# Designing an antibody against a HicA family toxin

The target is a bacterial addiction module toxin of the HicA family.

Target sequence: MKFRQVIEILNEYNITFLRNGKGSHKIYEGTHSGRTWMVVLSYDQLGDDAPKGTLDSIKRQSGIPKRRFRQ

Starting antibody Fv, numbered sequentially along each chain: VH: QVQLVESGPEMRKPGESLKISCKTSGYSFSFSQIAWVRQLPGKGLQWMGIISPRGINKRYHPSVQGHVTMSTDSSLTTAYLQWSSLKASDTGIYYCARTDVLSEYGPWPPSWGQGTLVTVSS VL: DIQLTQSPDSLAVSLGERATINCKSSQSLSFKDSDDNGLAWYQHKSGQPPKLLFFWASKRYSGVSDRFSGSGSGTDFTLTIDNLQAEDVALYYCQHRSSGLINFGQGTKLEIK

Here is the predicted structure of the unmutated complex.
């Protein structure tokens, strides 16, 4: 899954770019399902593949149903 | 480039319904959220809410919660703001604004519609 | 909620002089892991949409004149307009965004003296 697709999914759940963090970290934040979620992304280009471990972390941080990432 | 074109001025009586639109172009609709901001007579800018591109996730300012409805149509790349029952106090200018989730500008909308004047009077 | 209070509510400044607009937040807008502050400035002229001037307190949006500057950190922020021109007459707003909430300051009206 490309980081472009990850960001589109995050945006559907109101999790959008908030700010830069340390190094190359990008902090995404938003509210859905009655809770505020924070997702830390690190990528060079939107066309890069998100590694499996990175996707697993994003699923946990975002509170988004895992099935949404299988599309 | 990026454009947000709002529907034209509206005149209504209290209790009437209204739906205004914000047609977007020049970017991927799925990479943005649309905010609605109003200016009431003699007041400053007031954020009303924000909506995701597919319209599934929305957040309203408490002062307008239950009074307005935001929606989107992704196939038309359009956001909507709707009242089921207008009040005279809804008279004002309504802006749509776009946040770009990929932009270095962060959450700050650089792109705005031209504004829709809504006049509600007997 | 984070509240933004601008001062003054209005000011009149002579052409060619400096205008200073302040914005105070009820909570710090600083981030521990960066030098950025979560504040933006907008210019709103009658009959036009709001125009982004600065983001992250001090970063200039494309096309904004270098007569404008944004500064400050934590809870205290300043917009400065040097060599004031007639086209600078407008309402000016600070804005923050956190956790999906957006608040504007009450605005500052800038006029020519």
């Amino acid at each position: 899954m490309k980081f472009r697709q990850v960001i589109e999914i995050l945006n559907e759940y109101n999790i959008t770019f908030l700010r830069n963090g340390k190094g190359s970290h990008k902090i995404y934040e938003g509210t859905h399902s009655g809770r505020t979620w924070m997702v830390v992304l690190s990528y060079d280009q939107l066309g890069d593949d998100a590694p499996k471990g990175t996707l697993d972390s994003i699923k946990r941080q975002s509170g988004i149903p895992k099935r949404r990432f299988r599309q | 480039q990026v454009q947000l074109v709002e529907s034209g001025p509206e005149m209504r009586k209290p209790g009437e319904s209204l739906k205004i639109s914000c047609k977007t172009s020049g970017y991927s609709f799925s990479f943005s959220q649309i905010a609605w901001v109003r200016q009431l007579p003699g007041k400053g800018l007031q954020w009303m809410g924000i909506i995701s591109p597919r319209g599934i996730n929305k957040r309203y300012h408490p002062s307008v919660q239950g009074h307005v409805t935001m929606s989107t149509d992704s196939s038309l790349t359009t956001a909507y703001l709707q009242w089921s029952s207008l009040k005279a106090s809804d008279t004002g200018i309504y802006y749509c604004a776009r946040t770009d989730v990929l932009s270095e500008y962060g959450p700050w909308p650089p792109s705005w519609g031209q504004g829709t004047l809504v006049t509600v009077s007997s | 909620d984070i509240q933004l209070t601008q001062s003054p509510d209005s000011l009149a400044v002579s052409l060619g002089e400096r205008a200073t607009i302040n914005c105070k937040s009820s909570q710090s807008l600083s981030f521990k892991d960066s030098d950025d502050n979560g504040l933006a400035w907008y210019q709103h002229k009658s009959g036009q949409p709001p125009k982004l001037l600065f983001f992250w307190a001090s970063k200039r949006y494309s096309g904004v004149s270098d007569r404008f500057s944004g500064s400050g950190s934590g809870t205290d922020f300043t917009l400065t307009i040097d060599n004031l021109q007639a086209e600078d007459v407008a309402l000016y707003y600070c804005q923050h965004r956190s956790s999906g909430l957006i608040n504007f300051g009450q605005g500052t009206k800038l006029e020519i003296k």

All structures and binding effects described here are computed predictions, and none has been measured.

## The edges of the site and the target helix

The first variant combines heavy-chain K to L at position 58 with light-chain D to E at position 33. It scores below the starting design, which remains the reference, the best design so far. Heavy-chain K58 grazes target N14, while light-chain D33 forms a salt bridge with target R19 and rests against K22. The variant cannot be placed reliably on the target, so contacts cannot show which mutation is responsible.

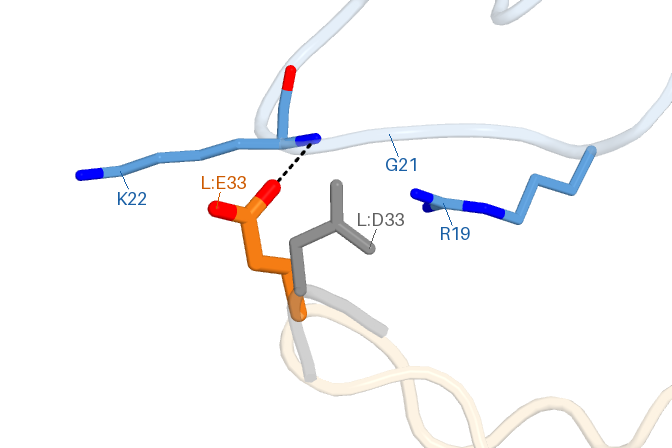
Light-chain D to E at position 33 with target R19, G21 and K22, showing the old side chain in gray, the new in orange and the target in blue. Each close-up shows one of several predicted models, with close polar atoms joined by dashes; the text counts only contacts that most of the models share.

Heavy-chain K to T at position 58, alone, leaves predicted binding about the same and is not kept. The faint contact with target N14 disappears, while heavy-chain Q33 and S52 gain hydrogen bonds to target T16 and the N11 backbone. The lysine appears dispensable.

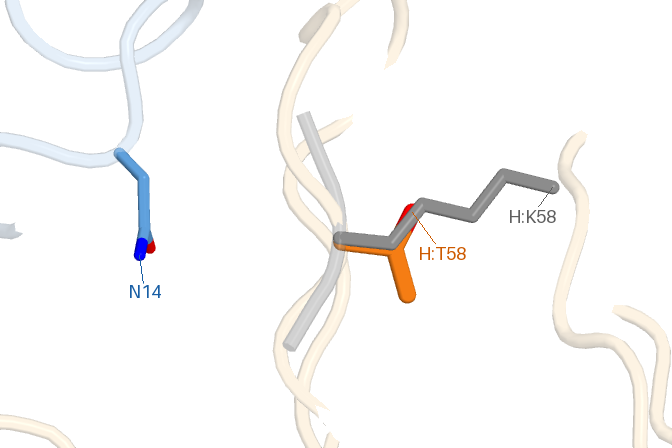
Heavy-chain K to T at position 58, with target N14.

Next come heavy-chain S to T at position 30 and light-chain F to Y at position 31. The variant scores level with the reference and is set aside. Threonine retains serine's hydroxyl and its hydrogen bonds to target E8 and, through the backbone, N11. Tyrosine lies against target R19 as phenylalanine does.

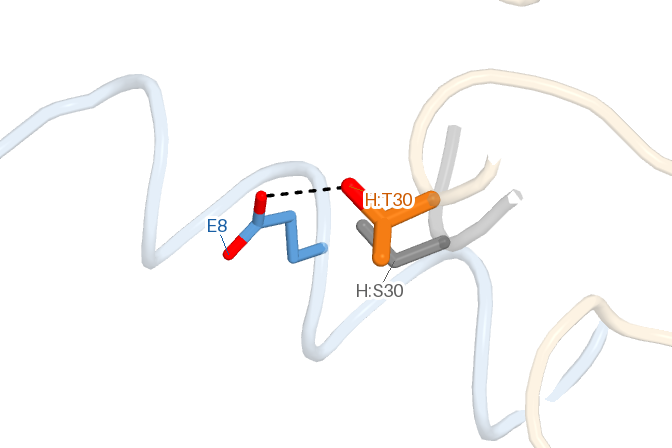
Heavy-chain S to T at position 30, with target E8.

With light-chain S to A at position 34, the calculation shows no preference, and serine stays. Serine only brushes target N20, and alanine brushes R19 and N20, so the hydroxyl probably contributes little.

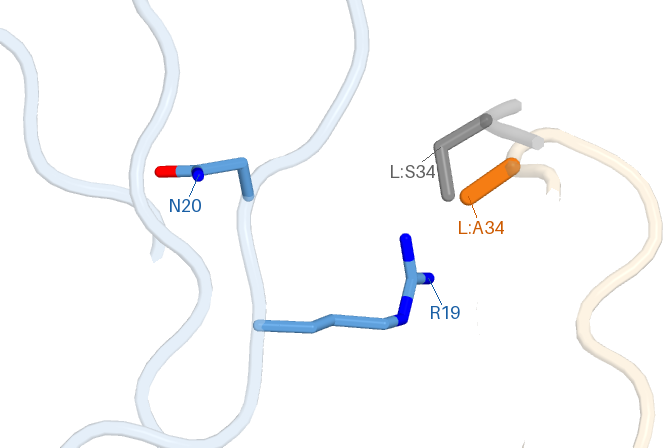
Light-chain S to A at position 34, with target R19 and N20.

## The third hypervariable loops and their surroundings

Heavy-chain V to F at position 101 and G to P at position 106 together leave the modelled interface no better or worse, and neither is kept. Like valine, phenylalanine touches target I7, N11 and T16, but a backbone hydrogen bond to F17 replaces one to Y28. Proline loses glycine's slight contact with target F17 and L18, while heavy-chain S103 now meets F17 and K26. Gains and losses may cancel.

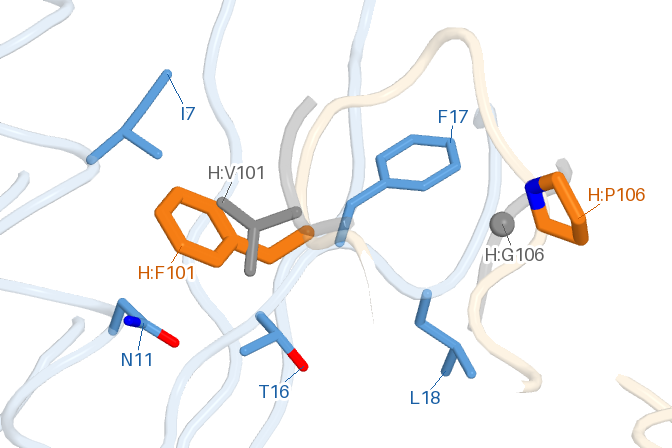
Heavy-chain V to F at position 101 and G to P at position 106, with target I7, N11, T16, F17 and L18.

Heavy-chain L to Y at position 102 has little effect on predicted binding, so leucine remains. Leucine sits against the hydrophobic target residues I7 and L46, whereas tyrosine only skims Y28 and Y43. The contacts do not explain why this loss is tolerated.

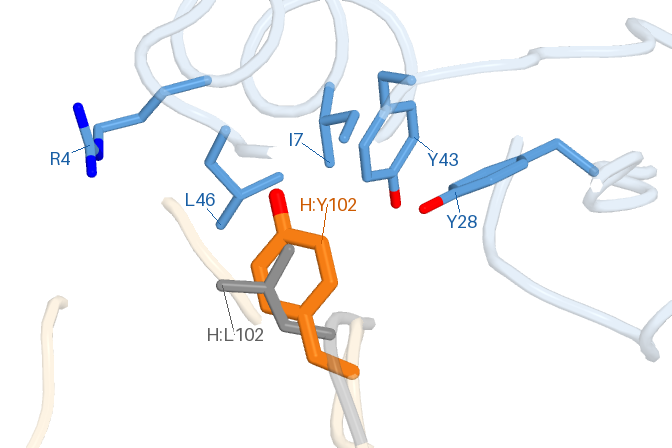
Heavy-chain L to Y at position 102, with target R4, I7, Y28, Y43 and L46.

Heavy-chain S to T at position 30 returns, now with light-chain S to L at position 98. The pair ties with the reference and is dropped. Threonine again preserves the hydrogen bonds to target E8 and N11. Light-chain S98 is marginally within reach of target E29, and leucine finds no lasting partner.

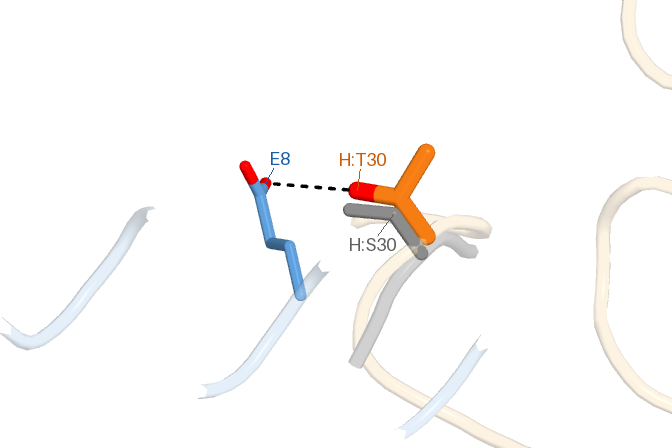
Heavy-chain S to T at position 30, with target E8.

Heavy-chain R to K at position 54, together with G to R at position 106, is predicted to strengthen binding, and this variant becomes the reference. Lysine keeps the salt bridge to target E12 and remains near the like-charged R68. Arginine 106 lies against target F17, which glycine scarcely reaches; its long chain and flat charged group suit an aromatic neighbor. Heavy-chain Q33 also shifts its hydrogen bonding from target N14 to N11. Either mutation could account for the gain.

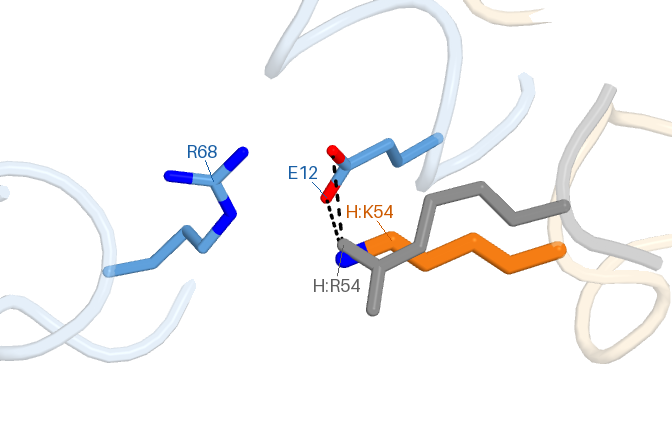
Heavy-chain R to K at position 54, with target E12 and R68.

Light-chain G to W at position 100 scores about the same as the reference and is not adopted. Glycine is at the fringe of target E29, and the large ring makes no consistent target contact. Light-chain R97 loses its hydrogen bond to target T16 without evident cost.

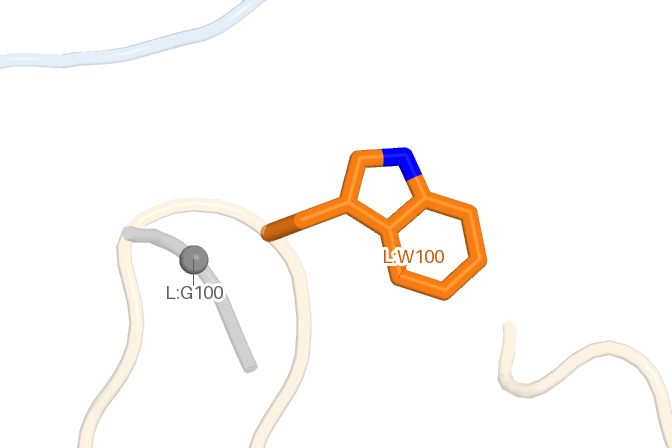
Light-chain G to W at position 100, with no target residue close enough to draw.

## The helix end and the adjoining strand

The calculation favors heavy-chain F to S at position 31 combined with S to T at position 52, and both carry forward. Phenylalanine covers target R4 and E8, while serine touches only E8. At position 52, a hydrogen bond to the target E12 backbone gives way to light contact with N11, E12 and N14. Heavy-chain S30 also lets go of target E8. A small polar residue may suit the charged helix surface better than a ring, but these contact losses do not explain the gain.

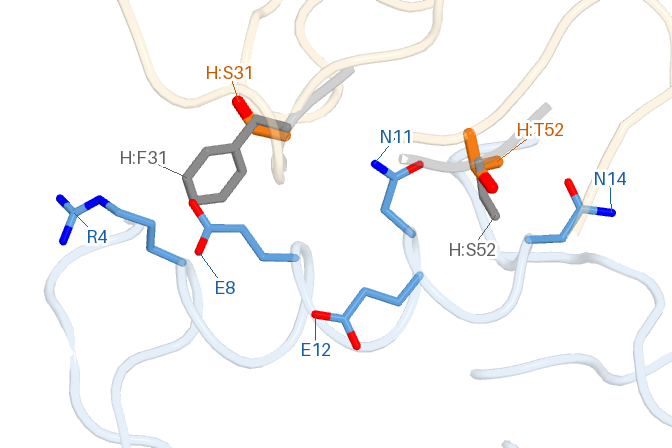
Heavy-chain S to T at position 52 and F to S at position 31, with target R4, E8, N11, E12 and N14.

Light-chain D to G at position 33 and D to E at position 36 are predicted to diminish binding, so the reference stands. Glycine gives up the contact with target K22 and only grazes G21. Glutamate keeps the hydrogen bond to target N20 and adds packing there. Removing an acid beside a basic stretch of the target may be the cost, although the mutations are not tested separately.

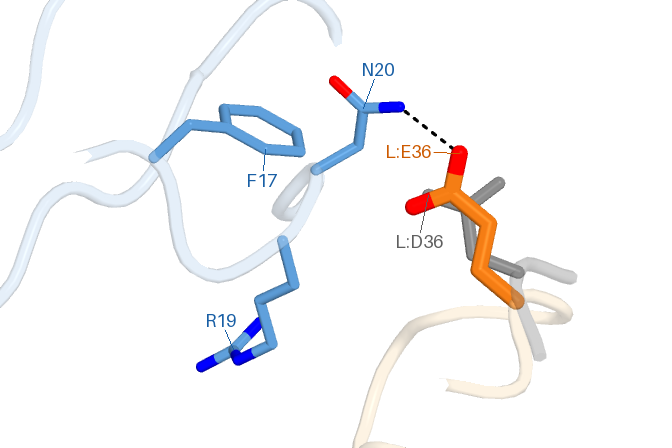
Light-chain D to E at position 36, with target F17, R19 and N20.

On changing heavy-chain N to V at position 57, the modelled interface improves greatly, giving a new reference. Asparagine contacts target N14, whereas valine fits against both Y13 and N14. Heavy-chain Q33 gains hydrogen bonds to target N11 and N14, and light-chain F31 reaches L18. A compact nonpolar side chain probably suits the tyrosine ring and is cheaper to bury than an amide. Here the gain belongs to a single mutation.

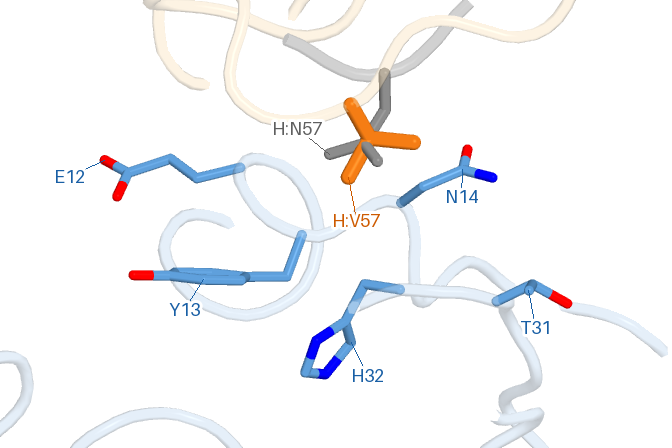
Heavy-chain N to V at position 57, with target E12, Y13, N14, T31 and H32.

Heavy-chain T to M at position 52 with light-chain S to V at position 99 scores far below the reference and is discarded. In the current reference, heavy-chain T52 hydrogen-bonds to the target E12 backbone and nestles against E12 and N14. Methionine has no hydroxyl and leans on N11 instead, while heavy-chain S30, S32 and Q33 lose their hydrogen bonds to that residue. Light-chain position 99 is peripheral before and after, so crowding by methionine is the likelier cause.

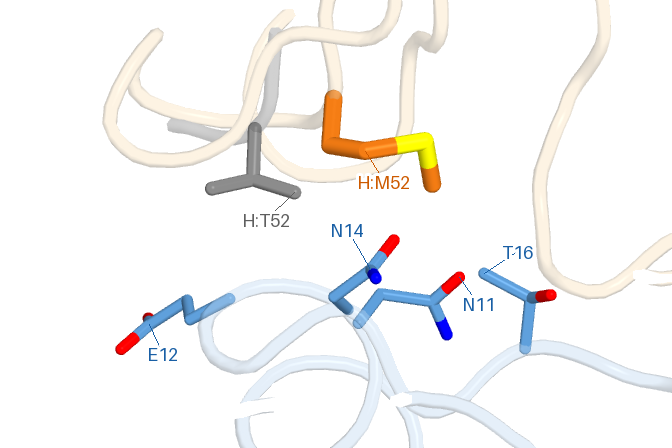
Heavy-chain T to M at position 52, with target N11, E12, N14 and T16.

## Heavy-chain loop 3 and its partner loops

Predicted binding is essentially unchanged by heavy-chain E to Q at position 104, which is not retained. Neither residue makes a persistent target contact, so the charge seems unimportant.

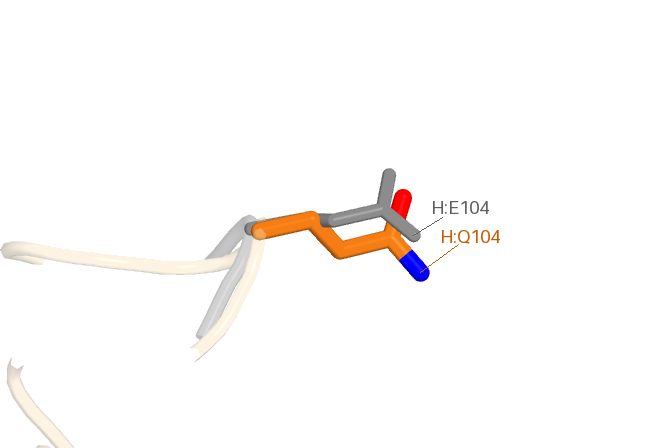
Heavy-chain E to Q at position 104, with no target residue close enough to draw.

Heavy-chain S to F at position 32 and R to F at position 106 are strongly disfavored by the calculation, and the reference holds. Position 32 keeps its backbone hydrogen bond to target N11, while position 106 moves from target F17 to T16. Losing the arginine contact or forcing a ring into serine's space could each be responsible.

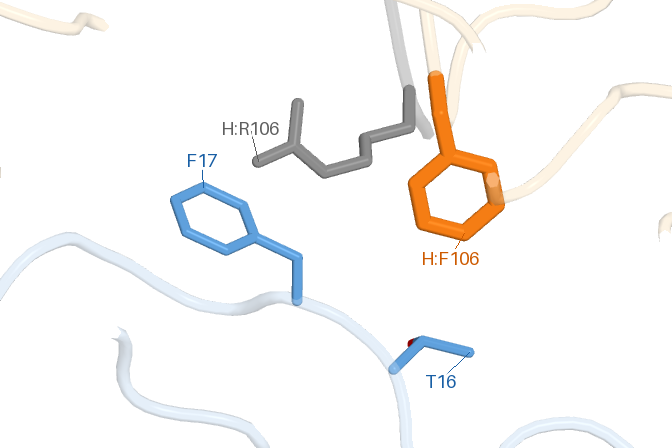
Heavy-chain R to F at position 106, with target T16 and F17.

Heavy-chain S to D at position 32 with light-chain D to P at position 33 is predicted to weaken binding sharply and is also dropped. Heavy-chain positions 30 and 32 lose their backbone hydrogen bonds to target N11, although S31 gains one. The new acid may be unwelcome near a helix bearing E8 and E12. Proline still touches target G21 and K22, but it removes a complementary charge and restricts the loop.

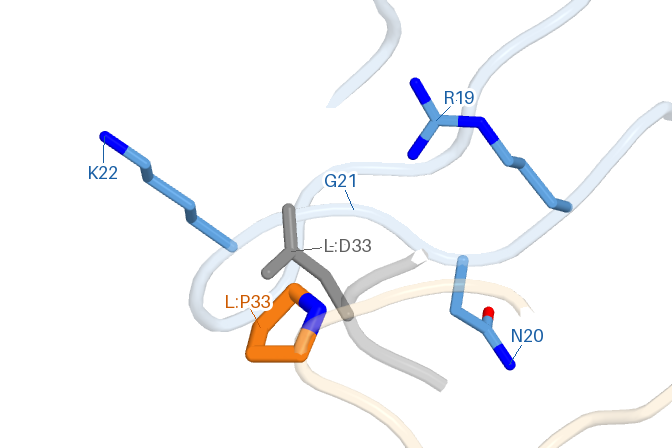
Light-chain D to P at position 33, with target R19, N20, G21 and K22.

With heavy-chain I to R at position 56 and L to D at position 102, the modelled interface deteriorates severely, and neither is kept. Arginine gains a salt bridge to target E12 but loses isoleucine's contact with Y13. Leucine in this reference touches target R4, I7 and L46, while aspartate retains only L46, placing a charge beside a hydrophobic residue. Heavy-chain S30, S32 and Q33 all lose their hydrogen bonds to target N11. The new salt bridge evidently does not compensate.

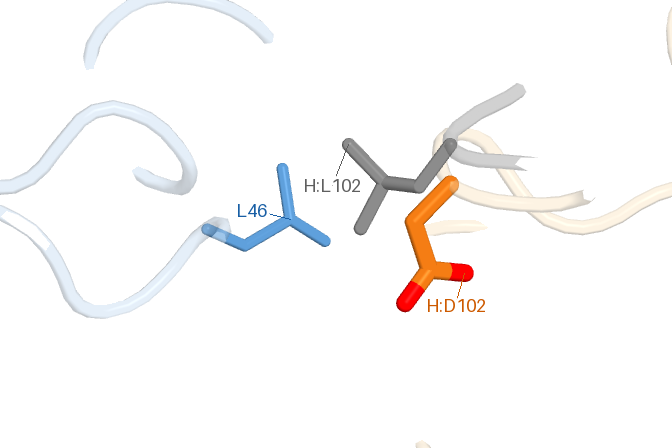
Heavy-chain L to D at position 102, with target L46 and the old binder laid onto the new pose.

Heavy-chain L to F at position 102 with light-chain R to I at position 97 scores far below the reference and is rejected. Phenylalanine keeps leucine's contacts and adds target E8, while isoleucine loses arginine's hydrogen bond to T16. Earlier variants tolerate both a ring at heavy-chain position 102 and loss of that bond, so contacts alone do not settle the cause.

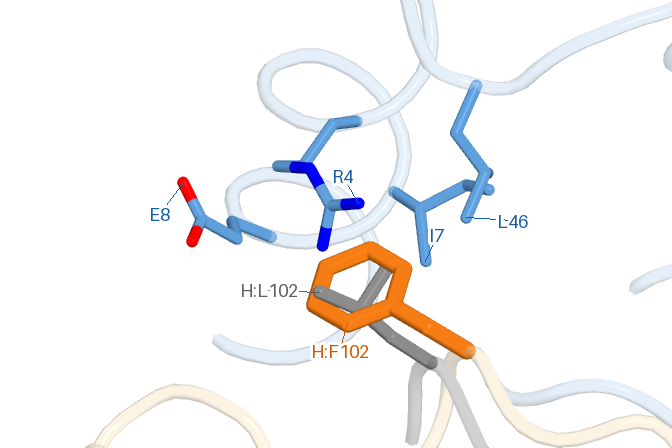
Heavy-chain L to F at position 102, with target R4, I7, E8 and L46.

## What the target asks of a binder

The best design carries five heavy-chain mutations: F to S at position 31, S to T at 52, R to K at 54, N to V at 57 and G to R at 106. It scores far above the start, with a confidently modelled interface.

Final sequence: VH: QVQLVESGPEMRKPGESLKISCKTSGYSFSSSQIAWVRQLPGKGLQWMGIITPKGIVKRYHPSVQGHVTMSTDSSLTTAYLQWSSLKASDTGIYYCARTDVLSEYRPWPPSWGQGTLVTVSS VL: DIQLTQSPDSLAVSLGERATINCKSSQSLSFKDSDDNGLAWYQHKSGQPPKLLFFWASKRYSGVSDRFSGSGSGTDFTLTIDNLQAEDVALYYCQHRSSGLINFGQGTKLEIK

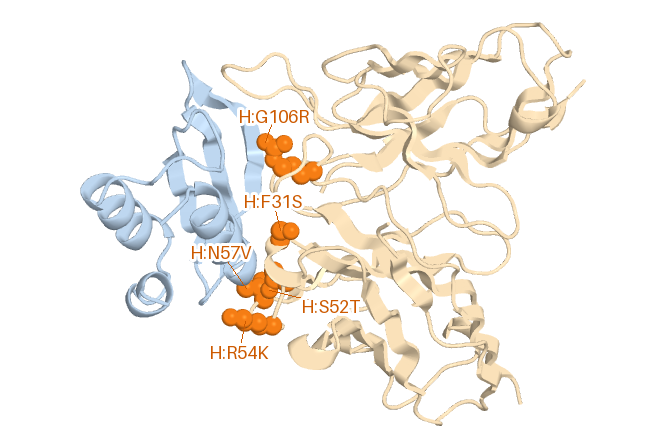
The final complex, with the target in pale blue, the binder in pale orange and the side chains that differ from the start as orange spheres.

At the end of the target helix, the predictions favor hydrogen bonds to N11 from heavy-chain Q33 and the backbones of S30 and S32, with a small hydroxyl-bearing residue at position 52. They favor a positive charge at heavy-chain position 54 for target E12, and nonpolar residues at 56 and 57 against Y13. Valine 57 has the clearest individual support. Heavy-chain L102 covers target I7 and L46, and R106 meets F17.

Along the target strand, the favored design keeps light-chain R97 for T16, aromatic W56 and F31 for F17 through R19, and acidic D36 and D33 for N20 through K22.

The predictions caution against bulk at heavy-chain positions 32 and 52, acids at 32 and 102, arginine at 56, and replacing heavy-chain R106 or light-chain D33 or R97. Each warning comes from paired mutations and so remains tentative.